Tuning a nanobody against Streptomyces EspC

The target is EspC from Streptomyces, an excreted protein associated with type VII (ESX) secretion; the sequence here may be just one domain. The site lies on helices and mixes acidic side chains with lysines and small residues such as alanine and glycine.

Target: MPGSGFDVDPSVLKSQGGEFAKIGGDFAVAAATLKDTLAALEGDEPPWGADTIGGPFDVVYQPVKDGMNDSMESLAERLKGIGSKLQQTGANYEKTEEIVTMTYTAGS

Starting nanobody: QVQLQESGGGLVQPGGSLRLSCAASGSVSSIKETGWYRQPPGKQREWVATIYNNGRIYYADSVKGRFAISRDNAKNTVYLQMNDLKPEDTAVYYCNAVGRGSESWGQGTQVTVSS

Predicted complex (target, then binder):
């Protein structure tokens, strides 16, 4: 039945949690690469210039870039956190089943 | 390329403390973040904590308040201070460094929490 504890397989929770953690790690690698690539392309001075056109663009671009980098860091770490929580939840279910089993067999 | 070496693992009683070290060598200037993961016996590897070059720190809920990650830039070393250790913390602990489109893993250090 949907929504019951029997529909939740602890091993699936742990496996999917591991996948979320791996996706978070892979995303962190991609984010670090993008940050370094943008820094290299921009160099010491903005490639769009500091004149009457490039100056106003840079004023808008820098906060947007910084915000995007912060968001990617946060997302990577949130994915790791979700993964960790799923792994812990699966382990907790598995431990509960183990305790029940031990109680059952100890009565024999 | 970045090489990582963990140390500081060992056997400790419940409630005890250990400090793990992750020493980085090679292209260390490329590292953007360093993290700790652990693999309990017979289980999948789990994320534990992350520290970014900007000083931001993140923890898994299961270790918040007990573990502290820190960095010594002069030694290119990241530490994991583990307090109030529990049998559930028994695992091989790995450090991981991310940067420049790559990640590196150490060989791992064993932590055993047992009475």
């Amino acid at each position: 039945m949907p929504g019951s504890g029997f529909d939740v397989d602890p091993s699936v929770l742990k496996s999917q949690g591991g996948e979320f953690a791996k996706i978070g790690g892979d995303f962190a690698v991609a984010a670090a690469t993008l940050k370094d690539t943008l820094a290299a392309l921009e160099g010491d001075e903005p490639p769009w210039g500091a004149d009457t056109i490039g100056g106003p663009f840079d004023v808008v671009y820098q906060p947007v870039k910084d915000g995007m980098n912060d968001s990617m860091e946060s997302l990577a770490e949130r994915l790791k956190g979700i993964g960790s929580k799923l792994q812990q939840t699966g382990a907790n279910y598995e431990k509960t089943e183990e305790i029940v089993t031990m109680t059952y067999t100890a009565g024999s | 390329q970045v090489q990582l070496q963990e140390s500081g693992g060992g056997l400790v009683q419940p409630g005890g403390s250990l400090r793990l070290s992750c020493a980085a060598s090679g292209s260390v200037s490329s590292i953007k973040e360093t993290g700790w993961y652990r693999q309990p016996p017979g289980k999948q590897r789990e994320w534990v904590a992350t520290i970014y070059n900007n000083g931001r720190i993140y923890y898994a809920d299961s270790v918040k308040g007990r573990f502290a990650i820190s960095r010594d830039n002069a030694k290119n070393t990241v530490y994991l201070q583990m307090n109030d250790l529990k049998p559930e913390d028994t695992a091989v602990y790995y450090c991981n460094a991310v940067g420049r489109g790559s990640e590196s893993w150490g060989q791992g250090t064993q932590v055993t929490v047992s009475s």

Numbering runs sequentially along each chain, without an antibody scheme. None of these nanobodies has been made or assayed, so all structures and binding effects are predictions. Each mutant is built from and compared with the parent sequence, meaning the best design so far.

1. Y52V+Y58N+G99S+S102G. In CDR2, Y52 and Y58 form hydrogen bonds and close contacts with the target's E73/E77 patch, while G99 and S102 in CDR3 only graze target A32 and V29. Predicted affinity decreases sharply. The mutant cannot be placed reliably on the target, so there are no new contacts to read. Shrinking both aromatics is a plausible cause, though the swaps aren't separated.

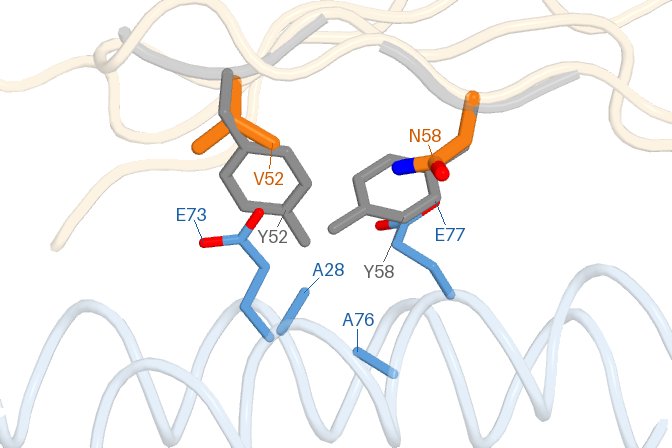
Y52V+Y58N overlaid on the parent's pose near target E73 and E77, with old side chains gray, new ones orange and target residues blue. The close-ups each come from a single predicted structure, whose polar contacts are dashed; the discussion ignores those that don't recur across predictions.

2. G99Y. This CDR3 glycine has only a glancing contact with target A32. Predicted affinity increases, and the mutant becomes the parent sequence. The tyrosine itself merely brushes target V29 and A32, but its neighbor R100 now rests against target T33 and D36. Replacing a flexible glycine may help by settling the loop.

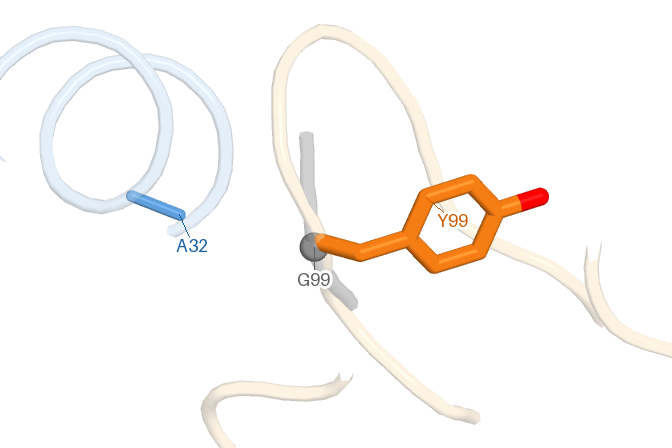
G99Y beside target A32.

3. K32Y+E33S+Y52W+N54S. In CDR1, K32 touches target A32 and forms a salt bridge with D36, while E33 pairs with target K80 but sits near the like-charged E77. In CDR2, Y52 lies against target E73 and E77, and N54 hydrogen-bonds to E73. The set increases predicted affinity, and all four swaps carry forward. Y32 spans target A32, K35 and D36, hydrogen-bonding to the last. W52 keeps the tyrosine's hydrogen bond to E77 and also reaches target A28, S54 still bonds to E73, and S33 has no steady partner. Broader ring contact and less repulsion could both contribute.

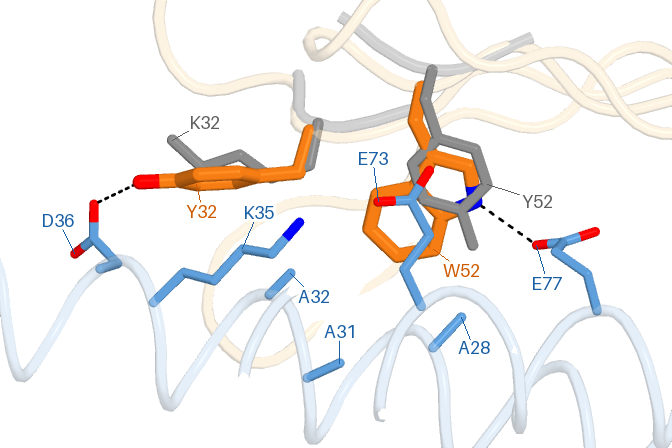
Y52W and K32Y among target A28, A32, K35, D36, E73 and E77.

4. Y32K. The tyrosine covers target A32, K35 and D36, with a hydrogen bond to D36. Predicted affinity is about the same, so the parent stays. Lysine touches A32 and K35 and restores the salt bridge, apparently an even trade. That suggests the previous gain owes little to K32Y.

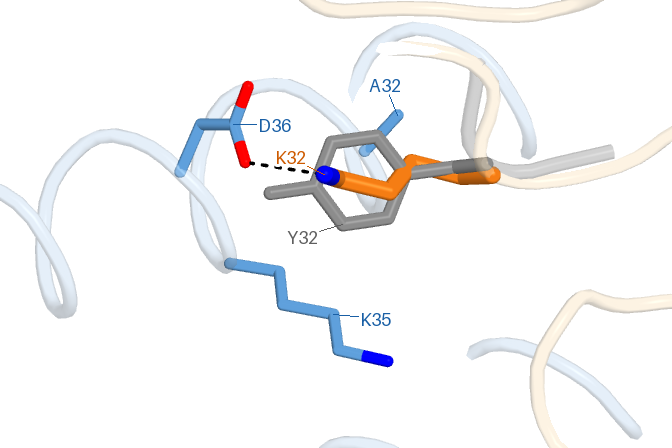
Y32K with target A32, K35 and D36.

5. W52F+N53W+G101Q. W52 contacts target A28, E73 and E77, N53 skims target K35, and the G101 backbone hydrogen-bonds to target T33. Here predicted affinity decreases. W53 and Q101 gain contact with K35 and T33 respectively, but F52 loses A28 and, lacking a ring donor, the hydrogen bond to E77. The binder's Y32 also lets go of target D36. The lost polar contacts may outweigh the added bulk.

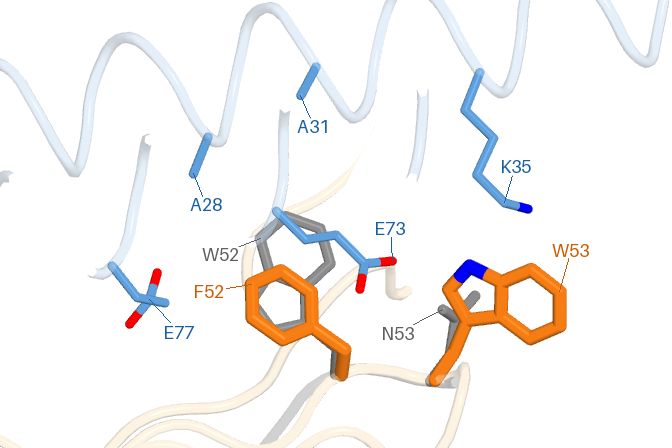
W52F and N53W near target A28, K35, E73 and E77.

6. Y58K+R100T+G101F. Y58 hydrogen-bonds to target E73 and lies along E77, R100 touches target T33 and pairs with D36, and G101 bonds to T33 through its backbone. A large decrease in predicted affinity follows. No dependable binding geometry emerges, and disturbing CDR2 and CDR3 together leaves the cause open.

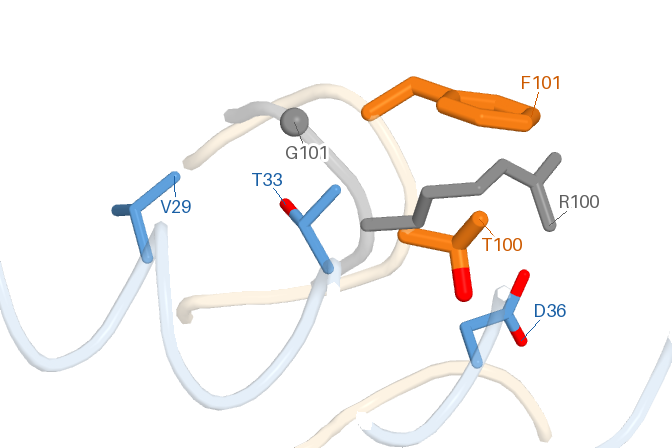
G101F and R100T overlaid on the parent's pose by target V29, T33 and D36.

7. Y58N. On its own, this swap replaces the ring that contacts target E73 and E77 and hydrogen-bonds to E73. Predicted affinity decreases steeply. The shorter asparagine engages only E77, while the binder's Y32 loses target D36 and framework Q44 loses its hydrogen bond to the backbone of target K14. These distant changes hint that the whole nanobody shifts, which may matter more than the local loss.

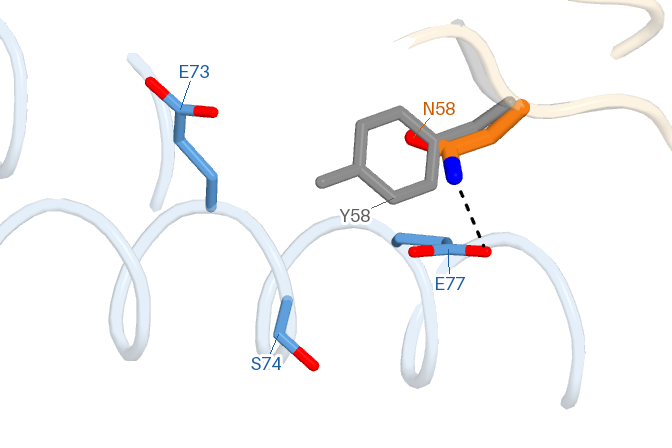
Y58N beside target E73, S74 and E77.

8. Y32H+S54N+G101S. Y32 sits against target A32, K35 and D36, S54 hydrogen-bonds to target E73, and the G101 backbone bonds to target T33. Predicted affinity increases, making this the new parent sequence. Each replacement keeps its predecessor's contacts. The binder's R100 gains a hydrogen bond to target T37 but gives up its salt bridge to D36, and R56 fits less closely against target D70 and E73. These contacts don't clearly explain the gain.

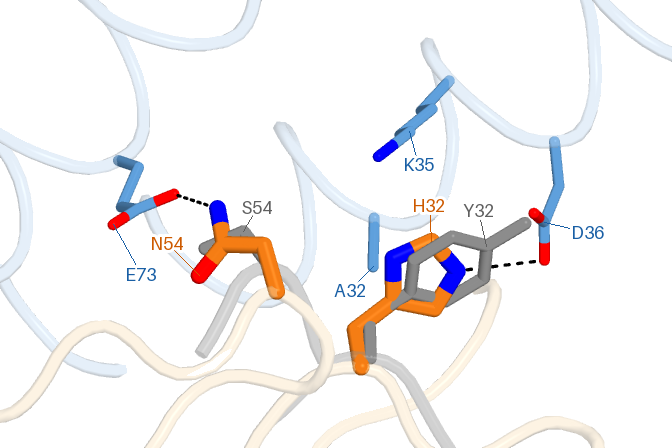
Y32H and S54N with target A32, K35, D36 and E73.

9. N54G+R56I+R100M. N54 hydrogen-bonds to target E73, R56 forms salt bridges with target D70 and E73, and R100 touches target T33 and D36 while bonding to T37. The result is a large decrease in predicted affinity, with the binder's position left uncertain. All three swaps remove side-chain hydrogen-bond donors facing acidic surface, which is probably a poor match.

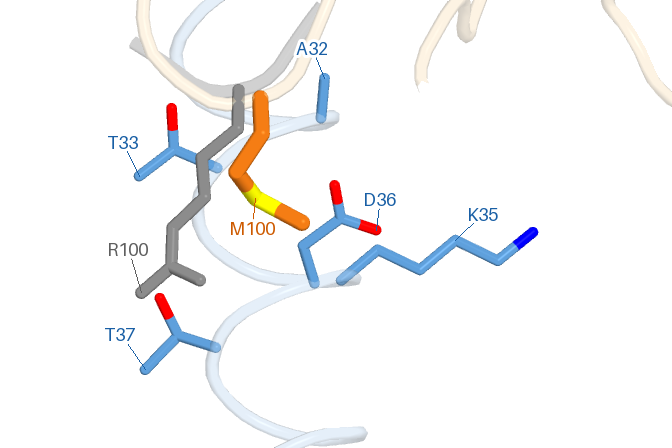
R100M overlaid on the parent's pose near target T33, D36 and T37.

10. S101L. This CDR3 serine holds target T33 through a backbone hydrogen bond. Predicted affinity hardly moves, and serine is retained. Leucine preserves the bond and adds contact with T33, while the binder's R100 loses its bond to target T37. A backbone interaction plausibly leaves some freedom in the side chain.

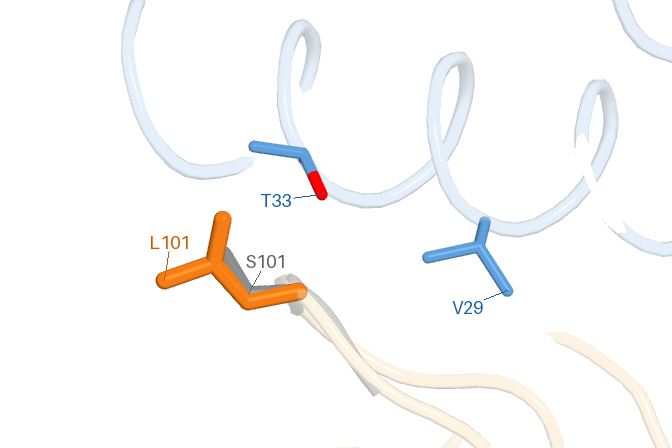
S101L next to target V29 and T33.

11. T50S+R56I+E103K. T50 touches and hydrogen-bonds to target E77, R56 pairs with target D70 and E73, and E103 in CDR3 sits near the like-charged target D26. Predicted affinity decreases greatly, and the model finds no convincing placement. Any benefit from reversing the charge near D26 is hidden. R56I is shared with mutant 9, so a hydrophobic group facing those carboxylates is a suspect, though it isn't isolated.

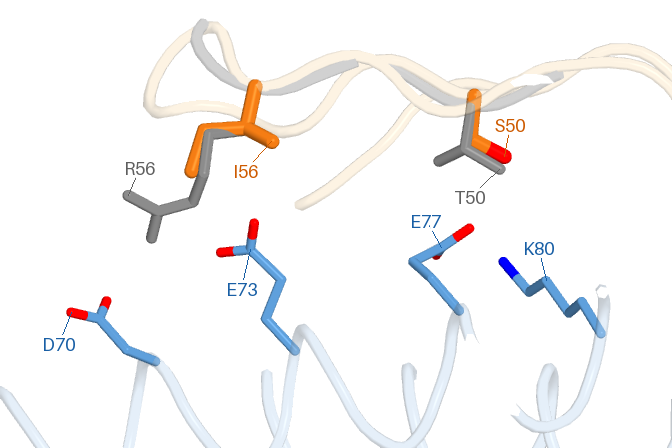
R56I and T50S overlaid on the parent's pose near target D70, E73 and E77.

12. S33Y+W52Y+Y99G+S101G. S33 has no stable contact, W52 reaches target A28, E73 and E77, Y99 brushes target V29 and A32, and S101 bonds to target T33. Together the swaps decrease predicted affinity by a wide margin. Y33 picks up A28 as Y52 loses it. In CDR3, the backbone bond from 101 disappears, V98 leaves target A28 and R100 leaves T33. Two extra glycines may loosen the loop, consistent with mutant 2.

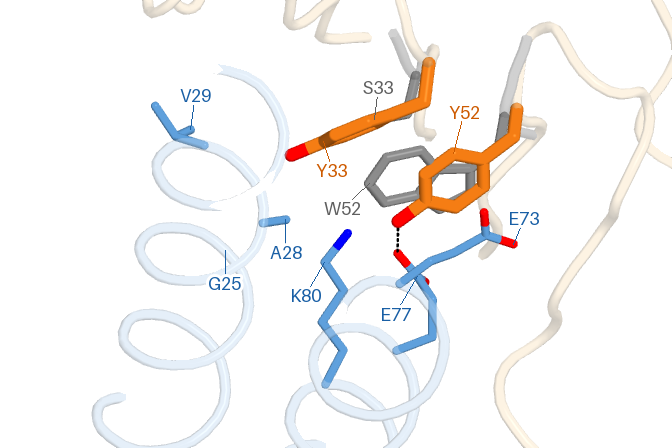
W52Y and S33Y around target A28, V29, E73 and E77.

13. T50I+W52Y+R56K+S101Q. T50 and W52 hydrogen-bond to target E77, R56 pairs with target D70 and E73, and the S101 backbone bonds to target T33. This combination decreases predicted affinity. I50 touches E77 but has no hydroxyl to offer, Y52 misses target A28, K56 only skims D70, and the binder's Y58 loses E73. Q101 keeps the backbone bond, so the thinner CDR2 network is the likelier explanation.

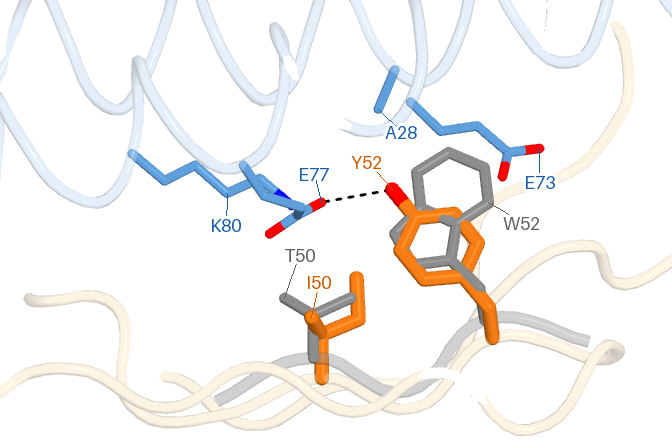
W52Y and T50I with target A28, E73, E77 and K80.

14. Y58D. The tyrosine rests on target E73 and E77 and hydrogen-bonds to E73. Predicted affinity is essentially unchanged, and the parent is kept. Aspartate touches E77 despite their like charges, while the binder's R56 trades its salt bridges for contact with target S74. The contacts don't explain why this is tolerated when the similarly sized asparagine is so costly in an earlier parent. Evidently neither this ring nor those salt bridges are always required.

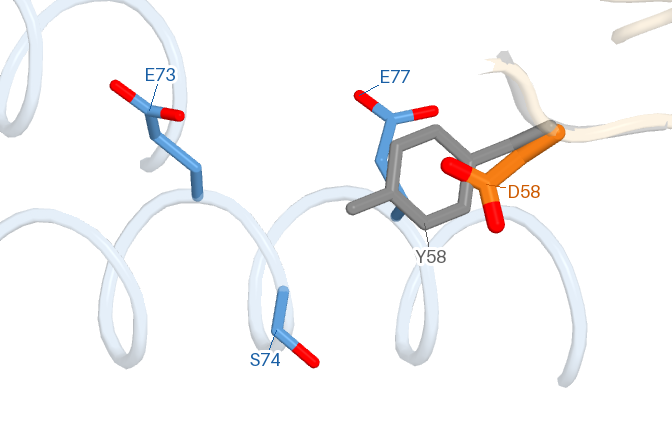
Y58D beside target E73, S74 and E77.

15. T50S+N54M+R100E+S102K. T50 and N54 hydrogen-bond to target E77 and E73 respectively, R100 contacts target T33, D36 and T37, and S102 grazes target V29. Predicted affinity decreases. S50 keeps its hydrogen bond but fits less snugly, M54 gives up E73, and K102 adds nothing evident. E100 makes only slight contact with D36, and the binder's S101 loses its bond to T33. An acid facing D36 may push CDR3 away, although the CDR2 losses could also account for it.

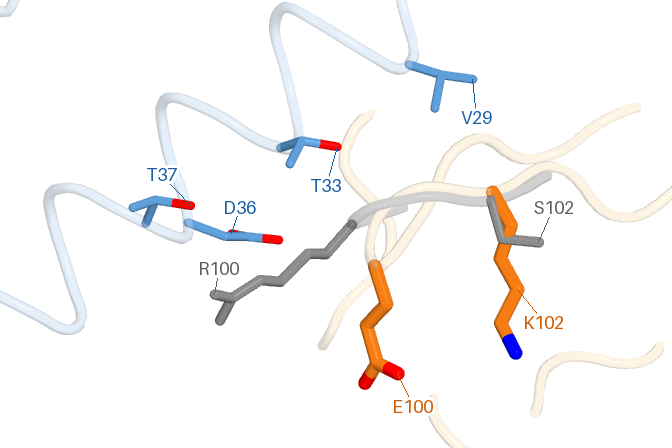
R100E and S102K near target V29, T33, D36 and T37.

16. H32K+R56K+I57L+S101G. H32 touches target A32, K35 and D36, R56 pairs with target D70 and E73, I57 has no regular partner, and S101 bonds to target T33. With these swaps, predicted affinity decreases. K32 forms a salt bridge with D36 but loses K35, K56 pairs only with D70, and L57 stays unengaged. G101 keeps the backbone bond, while the binder's R100 loses target T37. Several small losses may be adding up.

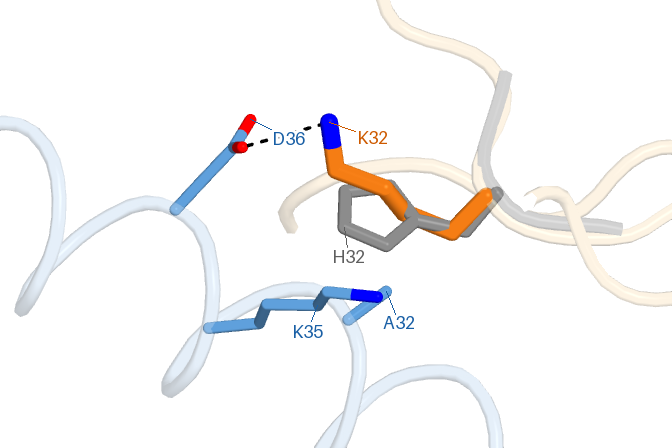
H32K with target A32, K35 and D36.

17. R100S. The arginine lies against target T33 and D36 and hydrogen-bonds to T37. There is no real change in predicted affinity, so the parent stands. Serine touches and hydrogen-bonds to D36, suggesting that a small neutral donor can serve here about as well as a positive charge.

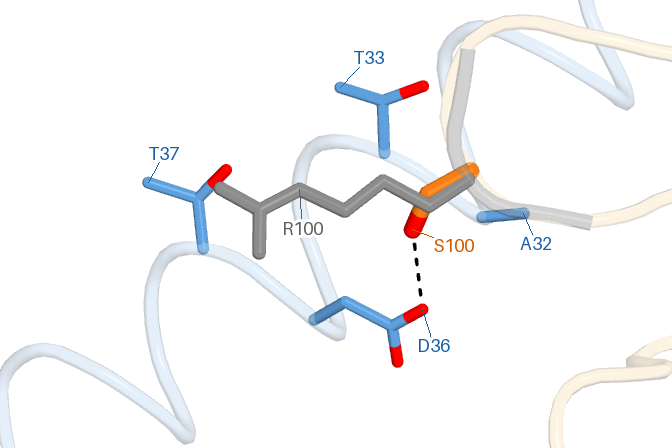
R100S among target A32, T33, D36 and T37.

The best design overall is mutant 8. It differs from the start by K32H+E33S+Y52W+G99Y+G101S, with a confidently modelled interface and much higher predicted affinity.

Final nanobody: QVQLQESGGGLVQPGGSLRLSCAASGSVSSIHSTGWYRQPPGKQREWVATIWNNGRIYYADSVKGRFAISRDNAKNTVYLQMNDLKPEDTAVYYCNAVYRSSESWGQGTQVTVSS

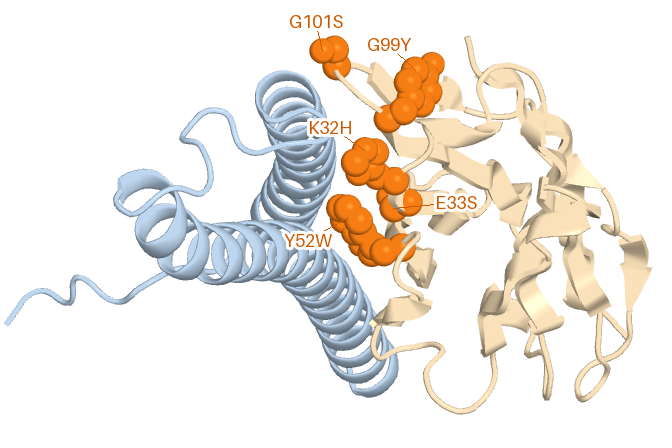
The final complex, with the target pale blue, the binder pale orange and side chains that differ from the start as orange spheres.

So what does this target want? The predictions favor CDR2 hydrogen-bond donors facing its acidic D70/E73/E77 patch: threonine at binder position 50, tryptophan at 52, where it also reaches target A28, asparagine or serine at 54, and arginine at 56. Most of that evidence comes from combined swaps. Tyrosine is the safe choice at 58, with aspartate an unexplained alternative.

Around target A32 to T37, the predictions favor a side chain at binder position 32 that can bond to D36, a polar donor at 100, and a backbone at 101 placed to meet T33. Tyrosine over glycine at 99 is the only gain traced to a single swap. Binder V98 covers target A28 and V29, while framework Q44, R45, W47 and D61 extend the interface along target K80 to Q87, though none of these is varied.

The predictions argue most directly against asparagine at 58 and glycine at 99. More tentatively, avoid removing donors at 50, 52 and 54, putting isoleucine or lysine at 56, or placing an acid at 100.